Designing a nanobody against barstar

The target is barstar, the barnase inhibitor, from Streptomycetaceae: MSSGHPLDLGRGREPWVVFARQDADVVDAALRAFAAGGGRIHRFRATDLHDEQAVHREFAARLAFPGYFGHNWDAVVDCLGDLCTVATDGIGITGVVDRADALVDTPFLRVLVSVLCQGAARANAETDLDGDPLDRPAHAQHWLFLLDDHPTASLAARLDHPDLLLDLSDTLLTVTLNPEVWA

The starting nanobody, our first template, numbered sequentially like the target: QVQLVESGGGSVQAGGSLRLSCAASGSTYGIYNVGWFRQAPGKEREGVAALLTDLGITYYADSVKGRFTVSLDNAKNTVYLQMNSLKPEDTALYYCAASSYSTPNWDNPANMDYWGQGTQVTVSA

Structure prediction before any mutation:
Amino acid sequence: MSSGHPLDLGRGREPWVVFARQDADVVDAALRAFAAGGGRIHRFRATDLHDEQAVHREFAARLAFPGYFGHNWDAVVDCLGDLCTVATDGIGITGVVDRADALVDTPFLRVLVSVLCQGAARANAETDLDGDPLDRPAHAQHWLFLLDDHPTASLAARLDHPDLLLDLSDTLLTVTLNPEVWA
Amino acid sequence: QVQLVESGGGSVQAGGSLRLSCAASGSTYGIYNVGWFRQAPGKEREGVAALLTDLGITYYADSVKGRFTVSLDNAKNTVYLQMNSLKPEDTALYYCAASSYSTPNWDNPANMDYWGQGTQVTVSA
């Protein structure tokens, strides 16, 4: 994806996680195109995601995680990767976290972002970890964090880690898994 | 904890108009899809119209397109269904429903998290 292209939430490719201002036109356009194309949008309020247990509970409830969900980050990755088998009514899923300013100073933000990248990468994968073909189609999965008060650039330092690749433009901070670590 | 209350139902002669209201109260943050469904005696509940509240996208059943219009008043947390050129076959119990996510299957009742109790619309010949 070259610089300046609009986000395409209907395609199973990076970036998996995007931070933006809530009024960014490129995000609004992408969400509208995704919905019009048959995409499914789940919205979360960041103030309901105030600690790790709250995130696990809200994700389990709002994304209908199975009853055996273990309420830990590894289990979240697994369940996100399997969302296409549970929510099969469209071309993919986009999660939107509104008022993401509430998460900026939380100690778990980087882990949450990493988990979302891992889950999205799994949802889009055609093979399992052993390289065997999966018996289900890949589906698009992306996550948008919308900021009311913070500039997107302020998140770069908070997310800086060898496991993640960050790309900061004028309007967006995008996050992918670092292939030197995750490949 | 969202409560939906429909109003505006009643009896009208064919060719007339009615406007239904769906007022949302309680914790309405996170409601992004509001829809109207109807059920006539002996028939299954069917989708009539829906609105994605954050995107302003609307959907209509073919049987009502051009006659019905859904709209939102954000200040009042109220969704309206303007029904024009009413026909006897529009007679039904009309329900407001809402969900915390958008879906291409806007007319599937299983995708709705909250339901009103319904308001009767009766259209006489």

Every structure and binding outcome here is a computed prediction, with no measured affinity behind it.

1. Does changing the nanobody's S to G at position 100 and P to V at position 104 affect predicted binding? Result: Yes, it weakens it. In CDR3, S100 grazes target R43 and R62, and P104 rests against target G38. The mutant has no reliable placement, perhaps because both replacements loosen the loop.

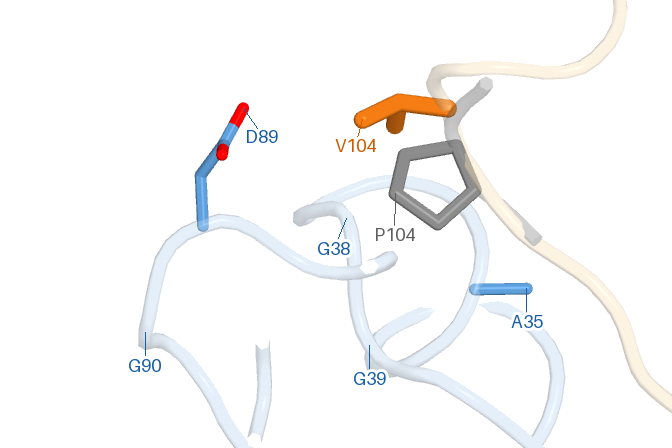
P to V at position 104 near target G38, with the old side chain gray, the new one orange and target residues blue. Here and below, any dashes link polar atoms that lie close in one sampled model; the text counts only contacts that most of the models share.

2. Would swapping in Y to Q at position 29, Y to E at position 32 and S to W at position 102 improve the template? Result: No, a predicted setback. The CDR1 tyrosines lie against target R45 and R43, and S102 pairs backbones with target I41. The model cannot dock this mutant convincingly; lost aromatic packing or tryptophan's bulk could be responsible.

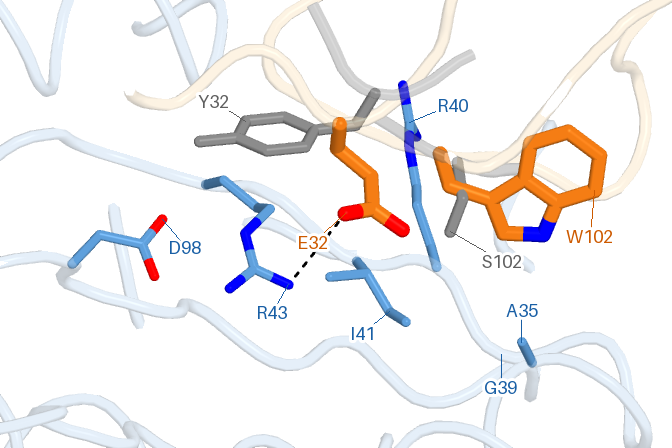
S to W at position 102 and Y to E at position 32, with target I41 and R43.

3. Is affinity gained or lost with Y to S at position 29, T to I at position 103 and N to S at position 105? Result: Predicted affinity is lost. Serine lacks the ring that covers target R45, and isoleucine lacks threonine's hydroxyl for bonding to target D89, which N105 only brushes. No dependable complex emerges, and the three effects cannot be separated.

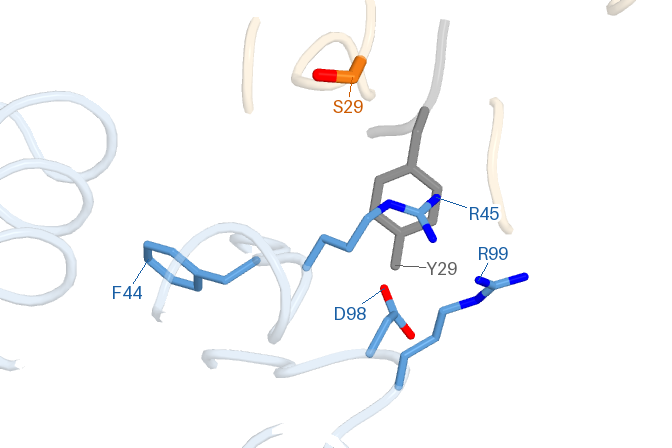
Y to S at position 29, with target R45, D98 and R99.

4. Does L to S at position 52 do anything to binding? Result: Yes, it weakens predicted binding. This CDR2 leucine hardly reaches target A35, yet the mutant's placement is uncertain. Contacts do not explain this; leucine may support the nanobody's own loops.

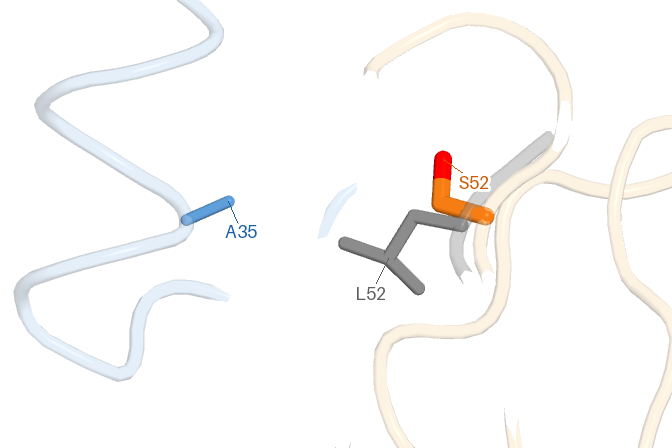
L to S at position 52, with target A35.

5. Would Y to S at position 32, D to W at position 54 and S to A at position 100 make a better binder? Result: No, the prediction is worse. All three sit by target R43, with Y32 packing against it and D54 forming a salt bridge. Removing both ring and charge may explain why no clear binding mode remains.

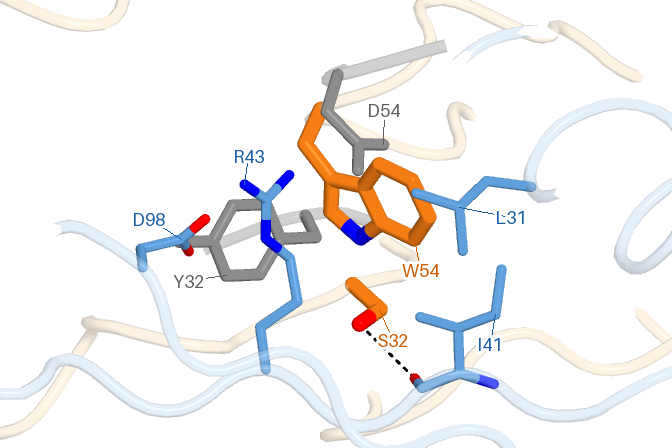
D to W at position 54 and Y to S at position 32, with target L31 and R43.

6. Do G to S at position 30, S to L at position 100 and P to D at position 104 gain or lose affinity? Result: They lose modelled affinity. G30 and S100 skim target R62, while P104 sits on target G38. The mutant does not dock reliably, possibly through crowding or loss of proline's rigidity.

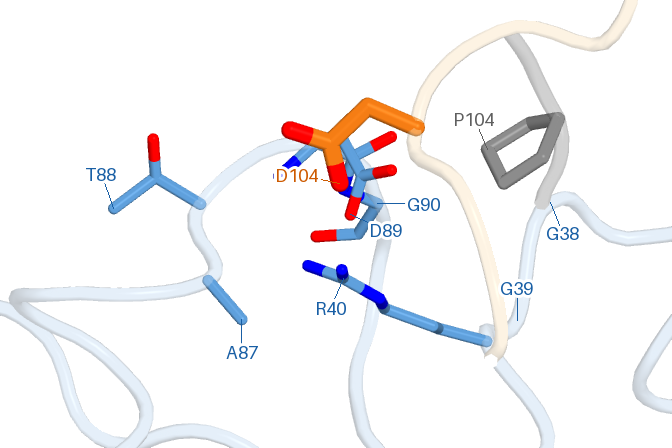
P to D at position 104, laid onto the template's pose, with target G38 and T88.

7. Does Y to F at position 101 change binding at all? Result: Not really, it is predicted to be neutral. Both rings lie against target R40 and H42, suggesting that the hydroxyl adds little. The template stays.

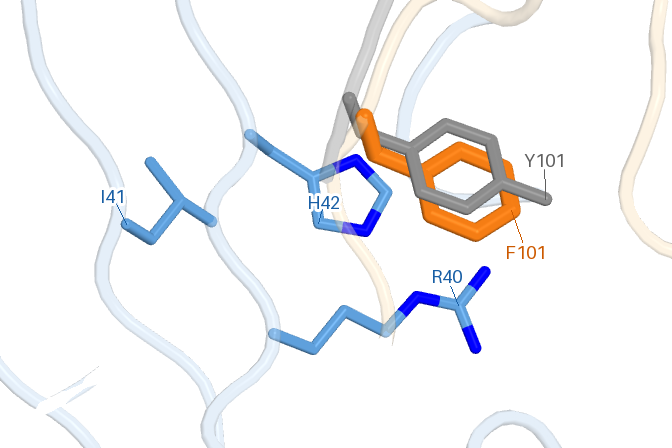
Y to F at position 101, with target R40 and H42.

8. Would T to D at position 28, Y to F at position 32 and T to S at position 103 improve on the template? Result: Yes, a predicted improvement, and this becomes the template. Nanobody D28 gains a backbone hydrogen bond to target R45. F32 keeps target R43 and adds I41, a suitably hydrophobic partner, while S103 gives up the bond to target D89. Elsewhere, Y29 reaches target R62 and S100 pairs backbones with target R43. No replacement can take sole credit.

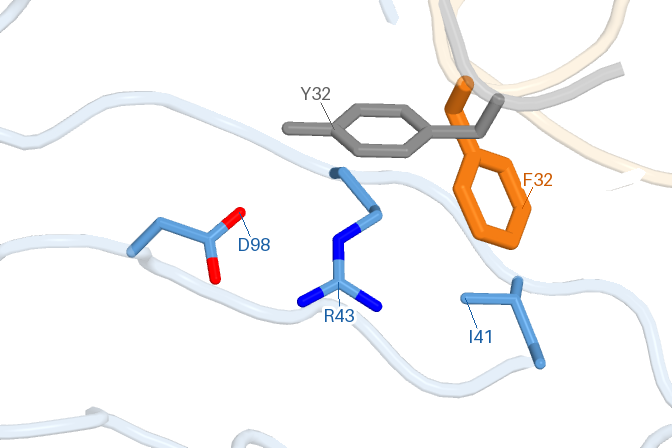
Y to F at position 32, with target I41 and R43.

9. Does I to P at position 57 raise or lower affinity? Result: Predicted affinity drops sharply. I57 only grazes helix residues R32 and A35 of the target, but the mutant finds no credible fit. Proline, rigid and lacking a backbone NH, may distort CDR2.

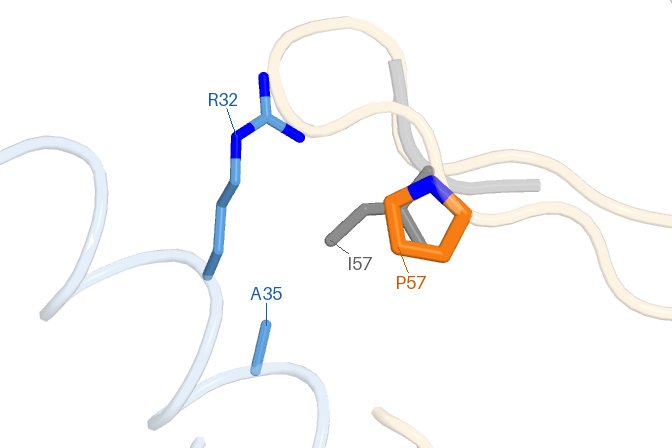
I to P at position 57, with target R32 and A35.

10. Does D to W at the nanobody's position 28 matter for binding? Result: Yes, it greatly weakens predicted binding. The aspartate hydrogen-bonds through its backbone to target R45 and complements that arginine's charge. Tryptophan is large and neutral, which may be why the docking becomes unreliable.

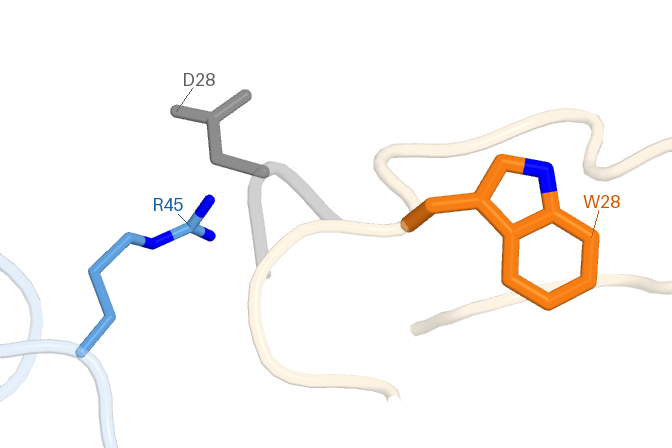
D to W at position 28, laid onto the template's pose, with target R45.

11. Would D to N at position 54 with I to D at position 57 be an upgrade? Result: No, a large predicted setback. Asparagine cannot keep the salt bridge to target R43, and aspartate brings charge near nonpolar target A35. Either might account for the absence of a well-defined complex.

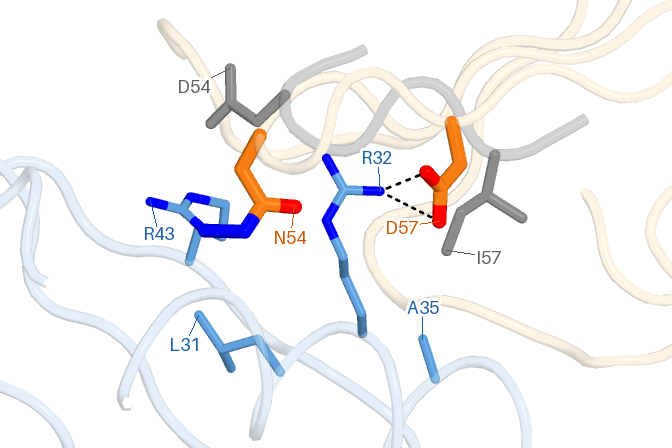
D to N at position 54 and I to D at position 57, with target R32, A35 and R43.

12. How does affinity fare with L to Q at position 55 and Y to D at position 101? Result: Much of the predicted affinity is lost. L55 nestles against target L31 and bonds through its backbone to target R32, while Y101 covers target R40 and H42. Both replacements remove nonpolar surface, and the mutant cannot be placed with confidence.

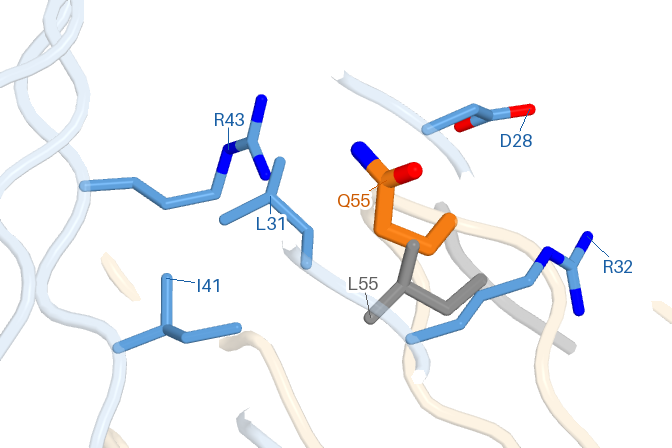
L to Q at position 55, with target L31 and R32.

13. Does Y to S at position 101 have any effect? Result: Yes, it strengthens predicted binding and becomes the template. Serine gives up packing on target R40, keeps H42, and hydrogen-bonds to target H42 and R62. L55 now leans on target R32, although Y29 leaves target R62 and S102 loses a hydrogen bond to target I41. A small side chain apparently fits better than a ring.

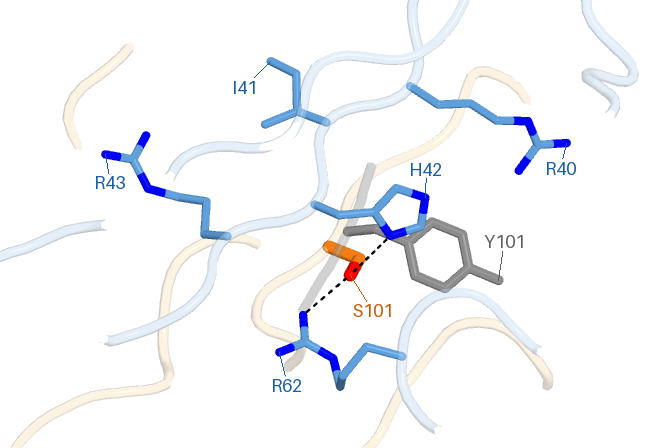
Y to S at position 101, with target R40, H42 and R62.

14. Would P to G at position 104 improve the template? Result: No, it is a lateral move in the predictions, and proline stays. The nanobody shifts, trading proline's packing on target G38 for a backbone bond to target A35. Y29 gains target F44, D54 packs against target R43 and S101 bonds to target R40, but F32 loses target I41 and S100 its bonds to target R43 and R62. These changes seem to cancel.

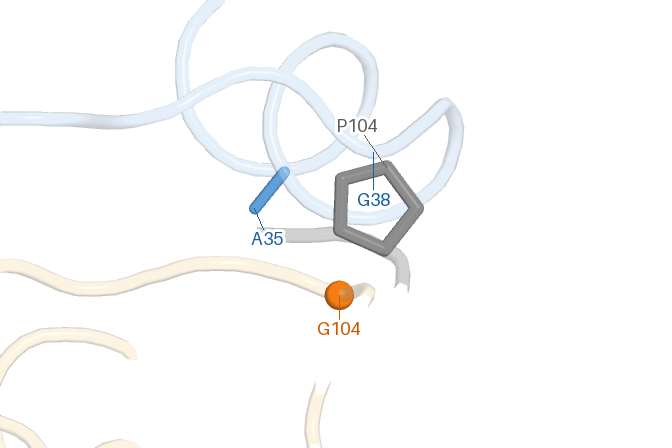
P to G at position 104, the template laid onto the mutant's pose, with target A35 and G38.

15. Is affinity gained or lost by reverting F to Y at position 32? Result: Predicted affinity falls steeply. F32 packs against target I41 and R43, and with one added hydroxyl no trustworthy complex appears. The starting nanobody accommodates tyrosine, so the present interface may leave less room for that polar group.

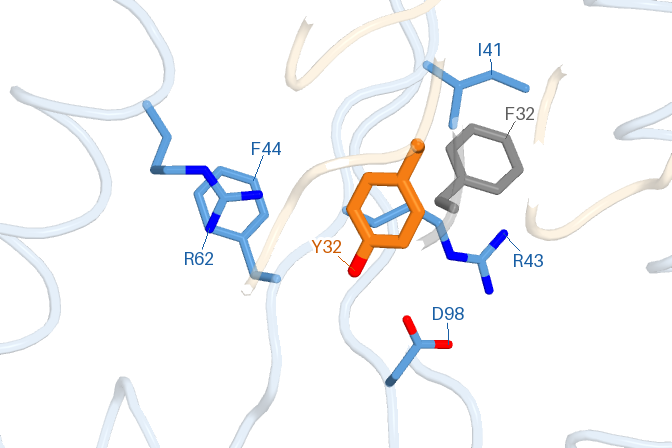
F to Y at position 32, with target I41 and R43.

16. Do S to D at position 27 and S to V at position 101 alter binding? Result: Yes, they strengthen predicted binding, giving a new template. D27 turns a hydrogen bond with target R45 into a salt bridge, taking over from nanobody D28. V101 drops serine's hydrogen bonds but still packs against target H42. Y29 gains packing and a hydrogen bond at target R99, and I57 settles onto target A35. Either replacement could drive the gain.

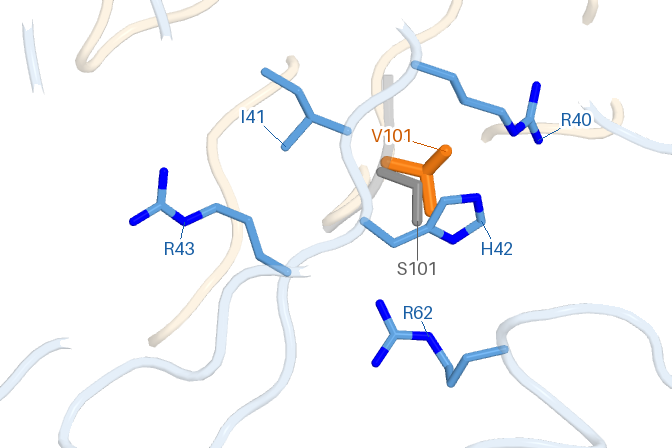
S to V at position 101, with target H42 and R62.

17. Would Y to N at position 29, G to Q at position 30 and D to E at position 54 serve better? Result: No, the prediction is far worse. N29 keeps target R45 but loses tyrosine's packing and hydrogen bonds at target D98 and R99. Q30 bonds to target D48 and R62, and E54 packs against target R43, whereas D54 now only skims the target's helix. However, D27 loses its salt bridge and I57 leaves target A35 and A36. The new contacts apparently cannot compensate.

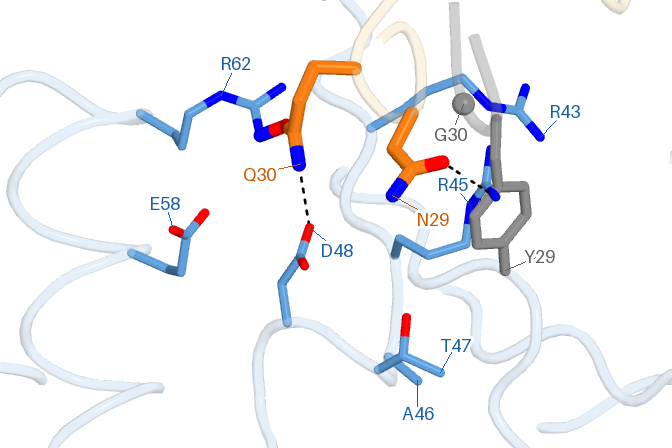
Y to N at position 29 and G to Q at position 30, with target R45, D48 and R62.

18. Do Y to L at position 29, G to S at position 30 and D to F at position 113 raise or lower affinity? Result: They lower predicted affinity greatly, and no convincing fit remains. G30 and, in CDR3, D113 have only glancing contacts. Y29 spans target R45, D98 and R99, so losing its ring and hydroxyl is a plausible, though unproven, cause.

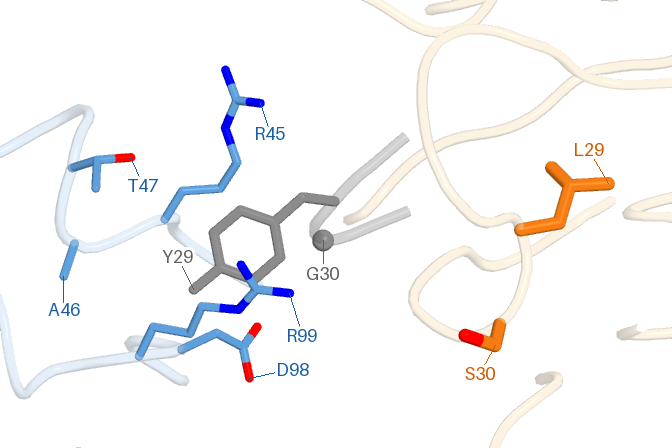
Y to L at position 29 and G to S at position 30, laid onto the template's pose, with target R45, D98 and R99.

The best design is mutant 16, carrying D27, D28, F32, V101 and S103. It has a confidently modelled interface and far better predicted binding than the start: QVQLVESGGGSVQAGGSLRLSCAASGDDYGIFNVGWFRQAPGKEREGVAALLTDLGITYYADSVKGRFTVSLDNAKNTVYLQMNSLKPEDTALYYCAASSVSSPNWDNPANMDYWGQGTQVTVSA

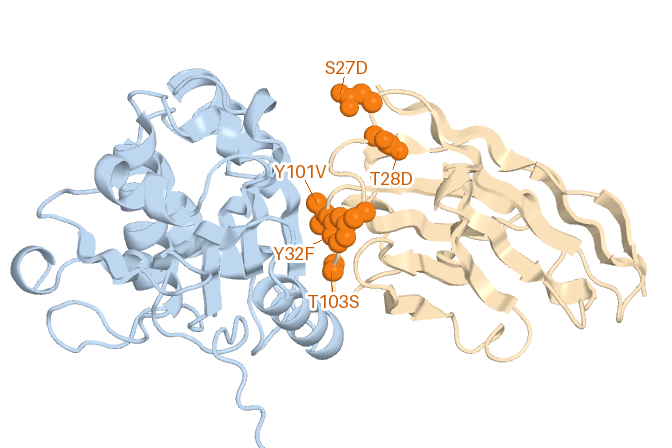
The final complex, with barstar pale blue, the nanobody pale orange and side chains that differ from the start as orange spheres.

The predictions favor a binder that follows barstar's arginine-rich strand from R40 to R45. In CDR1, that means acidic residues at 27 and 28 near target R45, tyrosine at 29 reaching target D98 and R99, and phenylalanine at 32 against target I41 and R43. In CDR2, hydrophobic L55 and I57 cover the target helix from L31 to A36.

In CDR3, the predictions favor compact side chains. S100 and S102 pair backbones with target R43 and I41, and valine or serine at 101 meets target H42. S103 and N111 hydrogen-bond to target R40, while P104 rests on target G38 and T88.

The predictions disfavor serine at 52, proline at 57, tryptophan at 28 and a return to tyrosine at 32. Replacing Y29, G30, D54, L55 or S100 also fares poorly, though only combinations of replacements test those positions.